# Fitting a helical minibinder to a Copia-like N-terminal domain

A surface that mixes aromatic, aliphatic and charged side chains poses a double problem: a binder must cover the nonpolar groups closely without burying polar ones that have no partner. The retrotransposon Copia-like N-terminal domain-containing protein from Pentapetalae presented such a surface to an 87-residue minibinder. All structures and binding outcomes described here were predicted by computer, and none was measured.

Target sequence: MAIVNLLPPSKGDHPGHLLVPIKLNRTNYPYWSKSMIHALTAKNKIGFINGSIEQPSEKDQPTEYTLWNQRNNMILSWLTHSVEPDLAKGVIHAKTAYQVWEDFKDQFS

Starting binder sequence: DDKDERKDAAKLIKLLKKMVKEEKKNGKDPSPLIKFAKQFLDYANKLVEKAEDDDDDDDDDDDDDDSIEELITAIEKLDMLLEELEQ

Predicted complex (target, then binder):
Amino acid sequence: MAIVNLLPPSKGDHPGHLLVPIKLNRTNYPYWSKSMIHALTAKNKIGFINGSIEQPSEKDQPTEYTLWNQRNNMILSWLTHSVEPDLAKGVIHAKTAYQVWEDFKDQFS
Amino acid sequence: DDKDERKDAAKLIKLLKKMVKEEKKNGKDPSPLIKFAKQFLDYANKLVEKAEDDDDDDDDDDDDDDSIEELITAIEKLDMLLEELEQ
Repeated sequence: MAIVNLLPPSKGDHPGHLLVPIKLNRTNYPYWSKSMIHALTAKNKIGFINGSIEQPSEKDQPTEYTLWNQRNNMILSWLTHSVEPDLAKGVIHAKTAYQVWEDFKDQFS
Repeated sequence: DDKDERKDAAKLIKLLKKMVKEEKKNGKDPSPLIKFAKQFLDYANKLVEKAEDDDDDDDDDDDDDDSIEELITAIEKLDMLLEELEQ
């Protein structure tokens, strides 16, 4: 697990912030997804959506577990705020940013 | 905060320009990408307009001018490319 990906959020990391100021819709996934990947990479968060940063054991690594959940929830909020409302219904129950991203890929790619 | 937003916008405009150039090179229909890029340019132009309106209170803060100038330049370059494609 890369320790740098669990560092505290930077000042620009706000749950309501639109990382890409154009919402995902049924016609723009290729351009929206590239823009979002670029934004998440710049924030060193890409590992949460590609699965390379896995949830640590709560028992064995309780501090890392808590930090992971905080980052995951922040990214999940960014993703859910980045879609048009009709599409948000399909993702409201997802628990991980990884799952939301994979659902978008399956649905729109 | 506003400076960070302008810097982030400029970076995304540069990415969009790259995407447009790649689709032109590959001979793809550029219409969906042009629509996406124009929506972003509308957003970016509003950021510039907001920053220029706020400039009336700027007695001692020259750092905002660099981020505004960078964003304006990025907007102009992408606008020129999109106009070329829509001949």

In the starting model, the binder's first helix laid Leu12 against target Ser35, Leu15 against His38, and Met19 against Tyr31 and Lys34, while Glu23 hydrogen-bonded to Tyr31. From the second helix, Pro32 and Leu33 also met Tyr31, and Phe36 lay among target Ile22, Asn28, Tyr31 and Trp32. Binder Gln39, Phe40 and Tyr43 covered the target loop bearing Pro21 and Ile22.

Every mutation below was in the binder. Each mutant was built from, and compared with, the best design so far, called the reference. Its mutations were carried forward only if it became the new reference.

## The face spanning target Pro21 and Tyr31

Together, p.Leu16Phe, p.Leu33Ile and p.Tyr43Phe made predicted binding much weaker. In the reference, Leu16 had grazed target Ser35, Leu33 had rested on Tyr31, and Tyr43 on Pro21. The mutant could not be placed reliably on the target. Added bulk, altered branching or the missing hydroxyl might each have contributed.

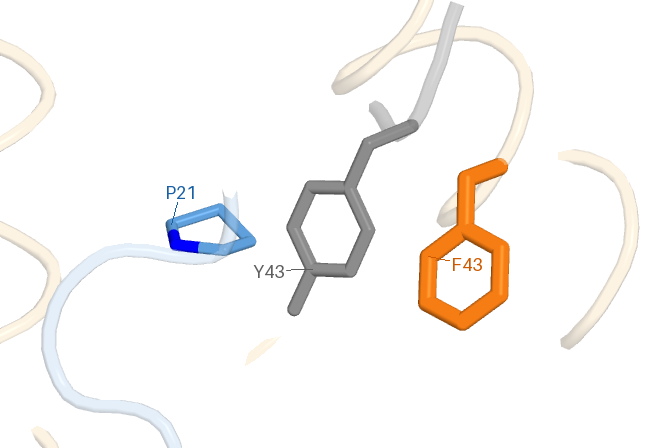
The p.Tyr43Phe mutation overlaid on the reference pose near target Pro21, with the old side chain gray, the new one orange and target residues blue. In every panel, a dashed line is a polar contact in that particular model; only those that persist from model to model count as bonds in the text.

For p.Leu12Phe with p.Leu33Tyr, the prediction was much weakened binding. The leucines had contacted target Ser35 and Tyr31, respectively, and no dependable complex emerged without them. Rigid aromatic rings may have been too large for one or both spaces.

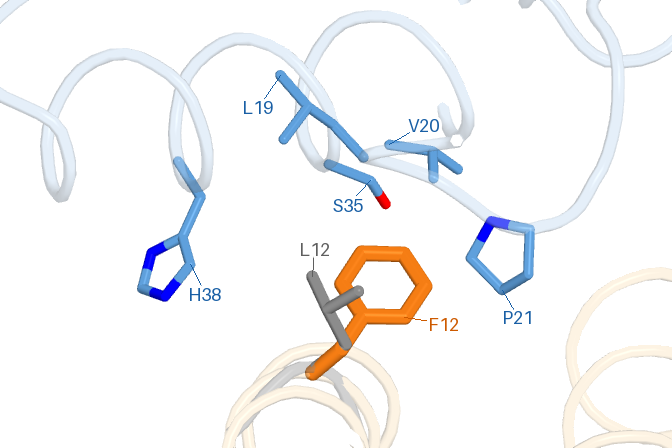
The p.Leu12Phe mutation overlaid on the reference pose near target Pro21, Ser35 and His38.

The complex bearing p.Asp4Glu and p.Phe40Ala was predicted to be tighter, and this mutant became the reference. Position 4 made no persistent contact with either side chain. Phe40 had covered target Pro21 and Ile22, whereas alanine only brushed Ile22. Elsewhere, binder Asp8 gained a hydrogen bond to His17 and a salt bridge to Lys43, Leu12 shifted from Ser35 to Pro21, and Glu23 stopped packing against Tyr31. Removing the ring plausibly let the first helix settle differently, although neither mutation was tested alone.

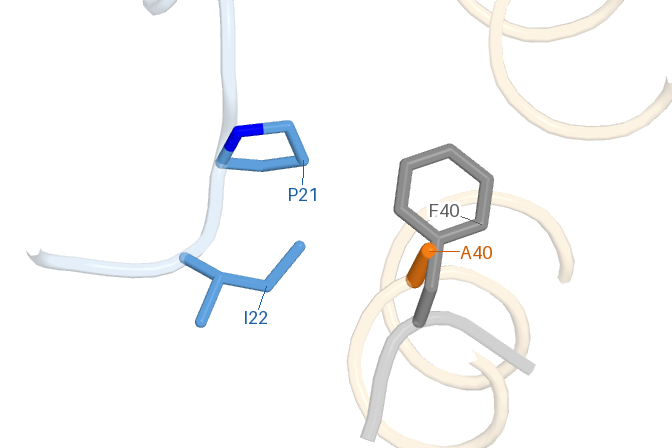
The p.Phe40Ala mutation beside target Pro21 and Ile22.

Judged against this reference, p.Asp8Tyr with p.Phe36Val greatly diminished predicted binding and left no credible pose. Tyrosine lacked the charge with which Asp8 had paired with target Lys43, and valine was probably too short to span Ile22, Asn28, Tyr31 and Trp32 as Phe36 had. Either loss could have sufficed.

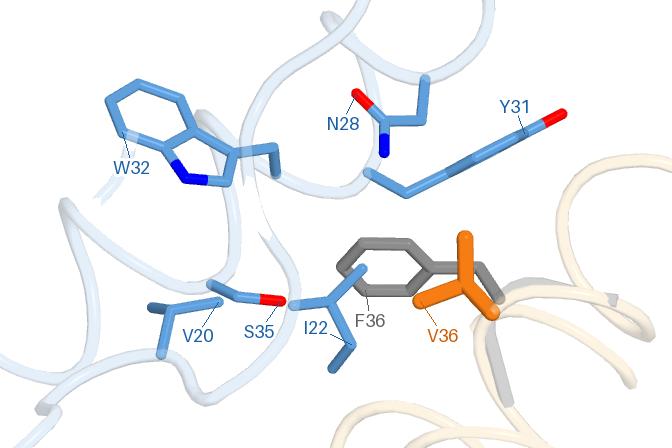
The p.Phe36Val mutation overlaid on the reference pose near target Ile22, Asn28, Tyr31 and Trp32.

## The first helix along target Tyr31 to His38

Carrying p.Lys11Ser and p.Glu23Arg, the mutant was predicted to be a far weaker binder, with no settled position. Lys11 had only skimmed target His38 and Ala42, while Glu23 had hydrogen-bonded to Tyr31. Replacing an acid with a base near a helix bearing target Lys34 may have been unfavorable.

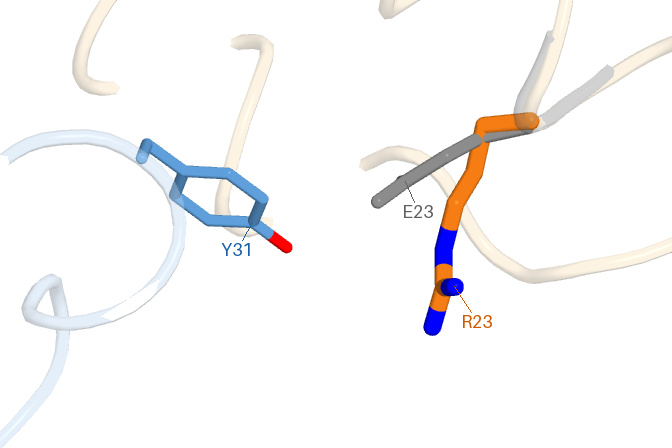
The p.Glu23Arg mutation overlaid on the reference pose near target Tyr31.

Combining p.Glu5Arg, p.Leu15Gln and p.Glu22Phe made modelled binding much weaker. Glu5 had lain against target His17, Leu15 against Ser35 and His38, and Glu22 had formed a salt bridge with Lys34. The mutant lost two acids and a nonpolar contact surface at once, which could explain why it found no reliable pose.

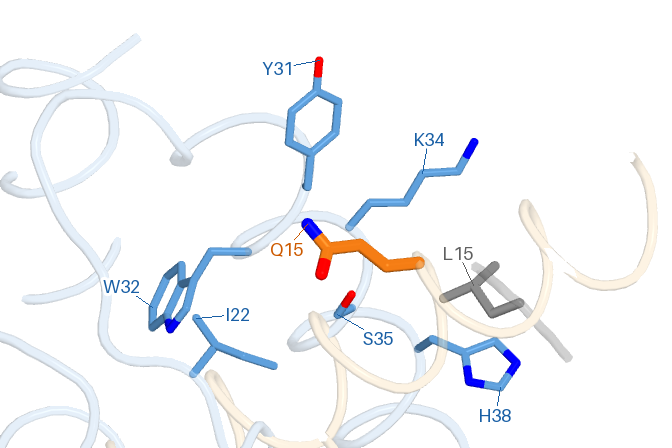
The p.Leu15Gln mutation overlaid on the reference pose near target Lys34, Ser35 and His38.

For p.Leu15Phe, p.Pro32Gly and p.Met80Lys, the prediction was improved binding, and the mutant became the reference. Phe15 kept the leucine's contacts with target Ser35 and His38 and extended to Lys34. A flat ring can lie against both a histidine and the hydrocarbon stem of a lysine, making this an attractive explanation, though the mutation was not isolated. Gly32 scarcely reached Tyr31, where proline had packed, and binder Glu23 lost its hydrogen bond to that tyrosine. Position 80, in the third helix, made no lasting contact before or after.

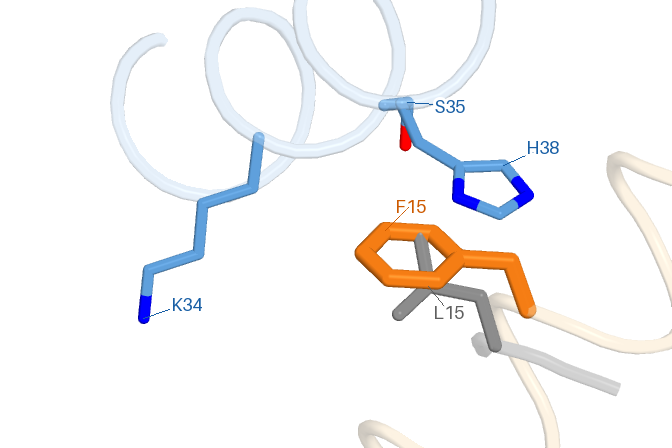
The p.Leu15Phe mutation beside target Lys34, Ser35 and His38.

The complex bearing p.Glu5Asp and p.Phe15Tyr was predicted to be far looser, and its geometry was uncertain. Both changes looked conservative. However, the shorter acid may have fallen short of target His17, and tyrosine may have pushed an unpartnered hydroxyl into the contact with Lys34, Ser35 and His38.

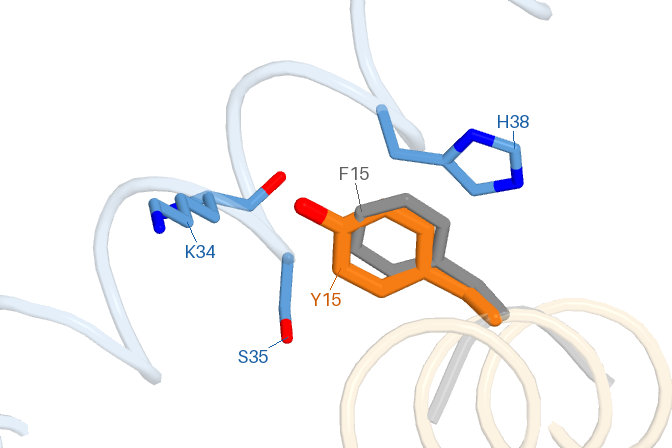
The p.Phe15Tyr mutation overlaid on the reference pose near target Lys34, Ser35 and His38.

## Target Pro21 and the binder's outer positions

Judged against the reference, p.Lys24Ala, p.Tyr43His and p.Asp60Ala conferred essentially no change in predicted binding, so none was kept. Positions 24 and 60 had no steady contact in either design. His43 rested on target Pro21 as tyrosine had, consistent with the tendency of aromatic rings to pack against proline.

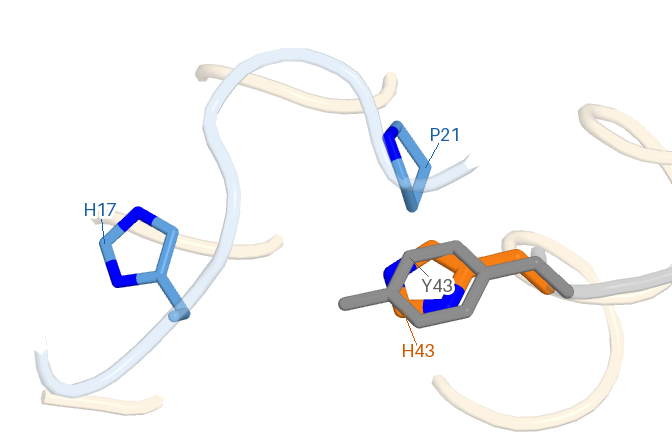
The p.Tyr43His mutation beside target His17 and Pro21.

Carrying p.Tyr43His and p.Asp56Ala, the mutant was predicted to bind about as well as the reference, which was retained. Loop position 56 made no persistent contact with either side chain, and histidine again took over the contact with Pro21. This repetition suggested that the smaller ring was adequate.

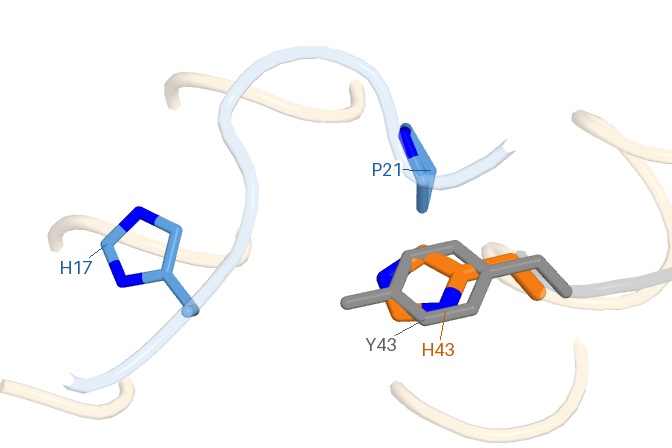
The p.Tyr43His mutation shown with target His17 and Pro21.

## Packing around target Tyr31 and Ile22

Introducing p.Met19Tyr and p.Leu33Trp made predicted binding much weaker, with no trustworthy pose. Met19 had contacted target Tyr31 and Lys34, and Leu33 had met Tyr31 from the other helix. Two large rings probably crowded a space that flexible aliphatic chains had fitted.

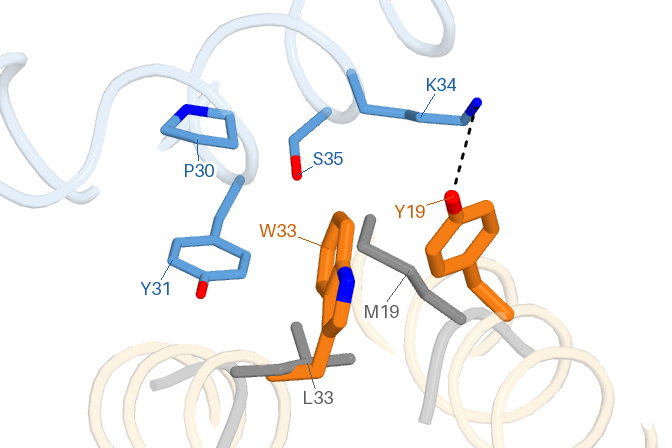
The p.Leu33Trp and p.Met19Tyr mutations near target Pro30, Tyr31, Lys34 and Ser35.

For p.Met19Val, p.Phe36Tyr and p.Tyr43Gln, the prediction was again much weakened binding without a reliable complex. Valine shortened the reach toward target Tyr31 and Lys34, tyrosine added a hydroxyl at the largely nonpolar patch around Ile22 and Trp32, and glutamine removed the ring over Pro21. These effects could not be separated.

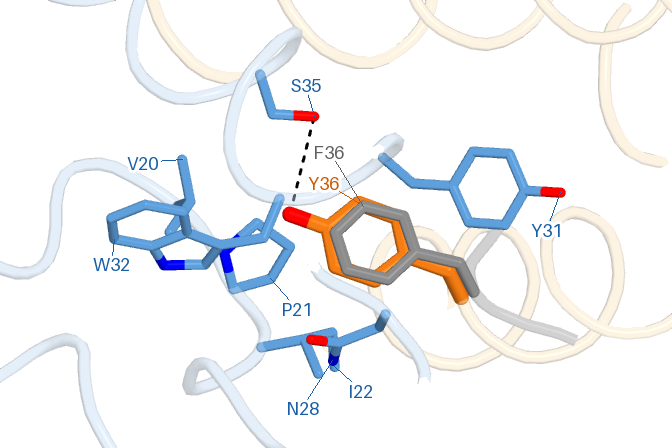
The p.Phe36Tyr mutation near target Ile22, Asn28, Tyr31 and Trp32.

The complex bearing p.Phe15Tyr, p.Leu16Asn and p.Gln39Ile was predicted to be far looser and could not be modelled with confidence. Tyrosine at position 15 thus accompanied a second large loss. Yet asparagine, a poor helix former, had also replaced the leucine near target Ser35, and branched isoleucine had replaced the glutamine against Ile22.

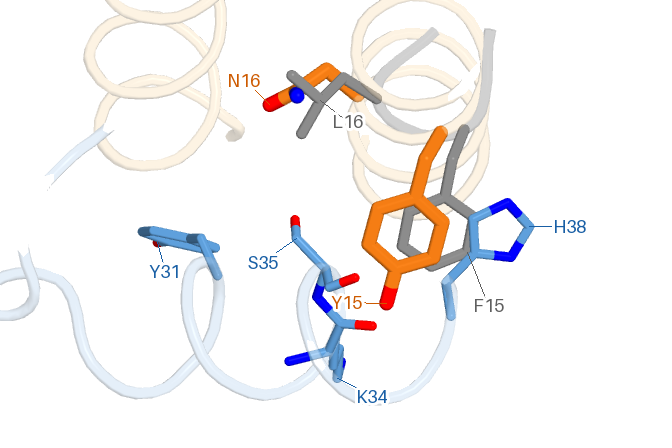
The p.Phe15Tyr and p.Leu16Asn mutations overlaid on the reference pose near target Tyr31, Lys34, Ser35 and His38.

Judged against the reference, p.Glu4Arg, p.Leu12Ala and p.Gln39Val sharply diminished predicted binding, leaving no dependable pose. Glu4 had only brushed target Gly12 and His17. Leu12 and Gln39 had packed against Pro21 and Ile22, so shortening both may have uncovered that loop.

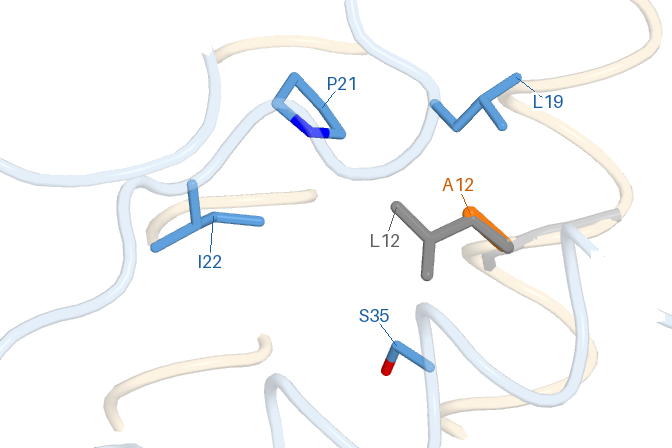
The p.Leu12Ala mutation overlaid on the reference pose near target Leu19, Pro21, Ile22 and Ser35.

## Target His38 and the neighboring loop

Carrying p.Phe15Arg and p.Gly32Ala, the mutant was predicted to be a far weaker binder. Arg15 packed against target His38 and hydrogen-bonded to it, but gave up the phenylalanine's contacts with Lys34 and Ser35. Ala32, like glycine, hardly reached Tyr31. Binder Glu22 gained a salt bridge to Lys34, and Glu23 both packing and a hydrogen bond with Tyr31. These additions evidently did not compensate, perhaps because exposed polar bonds compete with water whereas the ring had buried nonpolar surface.

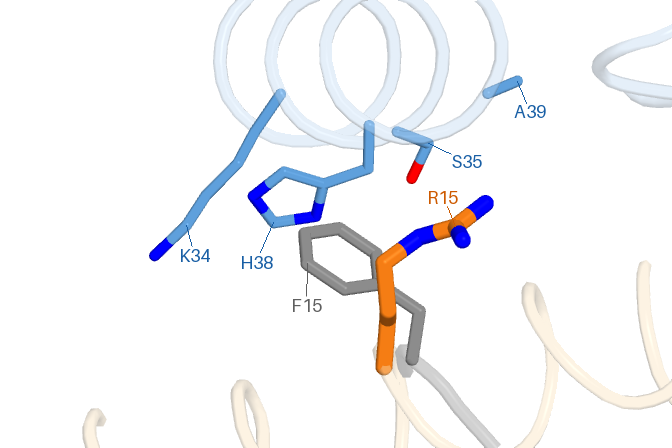
The p.Phe15Arg mutation beside target Lys34, Ser35, His38 and Ala39.

Together, p.Glu23Gln and p.Gln39Met made predicted binding much weaker, and no reliable pose remained. Glu23 had been only marginally in touch with target Tyr31, and methionine might have been expected to suit Ile22 as well as glutamine did. The contacts did not explain this result.

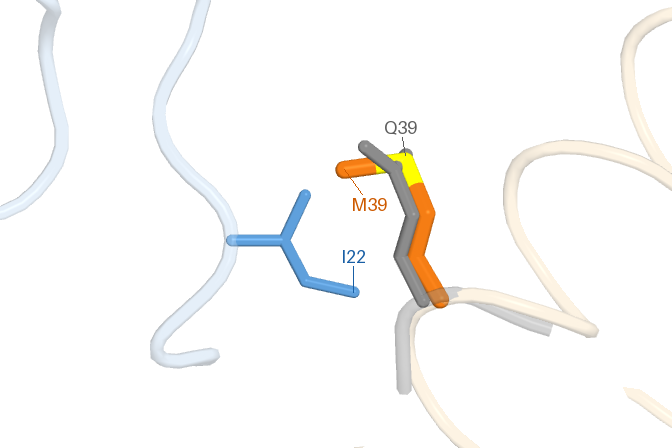
The p.Gln39Met mutation overlaid on the reference pose near target Ile22.

For p.Glu5Leu, p.Phe15Gln and p.Gln39Leu, the prediction was greatly weakened binding, in a different pose. Position 5 left target His17 to graze Val4, Leu7 and Asn44, while position 39 left Ile22 to graze Ile3. Gln15 hydrogen-bonded to target Gln70, away from the Lys34, Ser35 and His38 patch. The new contacts more likely reflected loss of the original fit than a useful second site.

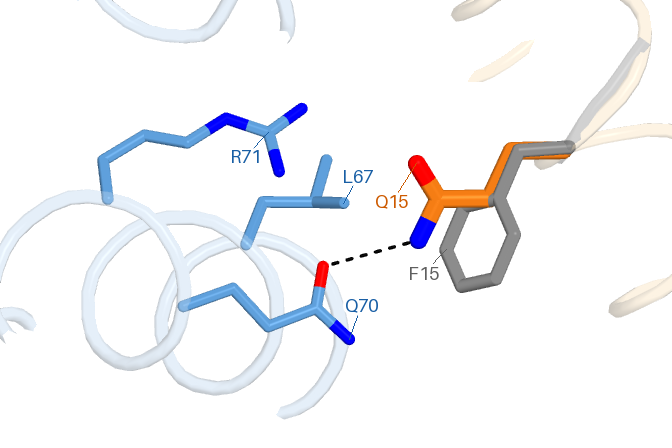
The p.Phe15Gln mutation near target Leu67, Gln70 and Arg71, with the reference binder superposed on the mutant's pose.

The complex bearing p.Leu16Asn and p.Tyr43Ile was predicted to be much looser, with no well-defined arrangement. Isoleucine offered target Pro21 no flat ring. Leu16 had barely met Ser35, so any harm from asparagine may have come through the binder's own folding.

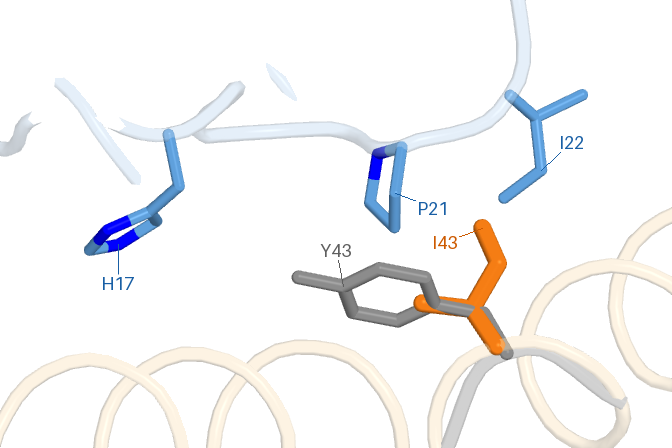
The p.Tyr43Ile mutation overlaid on the reference pose near target His17, Pro21 and Ile22.

Judged against the reference, p.Asp8Asn, p.Leu12Val and p.Phe15Asp greatly diminished predicted binding and yielded no credible pose. Asparagine could not form the salt bridge to target Lys43, valine had less reach toward Pro21, and aspartate put a short, charged group where a ring had covered Lys34, Ser35 and His38.

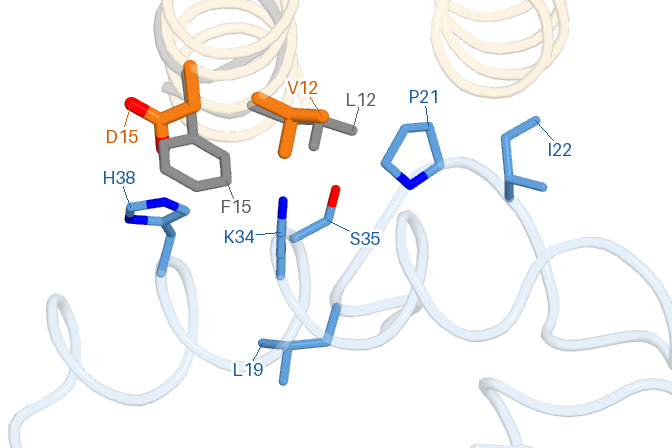
The p.Leu12Val and p.Phe15Asp mutations overlaid on the reference pose near target Pro21, Lys34, Ser35 and His38.

## What the target asked of a binder

The best design carried p.Asp4Glu, p.Leu15Phe, p.Pro32Gly, p.Phe40Ala and p.Met80Lys. Its interface was modelled with confidence, and its predicted binding was far better than that of the starting binder.

Final binder sequence: DDKEERKDAAKLIKFLKKMVKEEKKNGKDPSGLIKFAKQALDYANKLVEKAEDDDDDDDDDDDDDDSIEELITAIEKLDKLLEELEQ

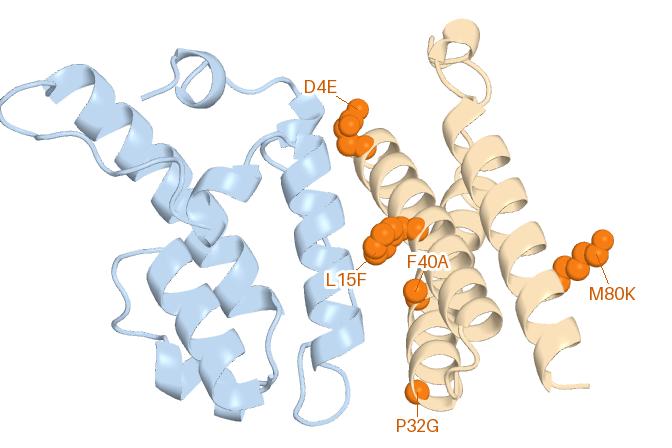
The final complex, with the target pale blue, the binder pale orange and side chains that differ from the start as orange spheres.

Because every mutant combined mutations, the preferences at individual positions remained inferences. The predictions favored a nonpolar center, with binder Phe15 across target Lys34, Ser35 and His38, and Phe36 among Ile22, Asn28, Tyr31 and Trp32. They favored aliphatic chains of moderate size beside these rings: Leu12 on Pro21, and Met19 and Leu33 around Tyr31. Along the target loop, they favored Gln39 against Ile22, a small residue at position 40, and tyrosine or histidine at position 43 over Pro21. At the edge they favored acids, with Glu5 against His17 and Asp8 pairing with His17 and Lys43.

The predictions disfavored mutants with polar or charged groups at position 15, even a tyrosine hydroxyl, and those that replaced Phe36, Leu16 or Gln39, resized positions 12 or 19, enlarged position 33, or removed the charge of Asp8. Overall, they favored a close fit of shape over added bulk or extra polar bonds.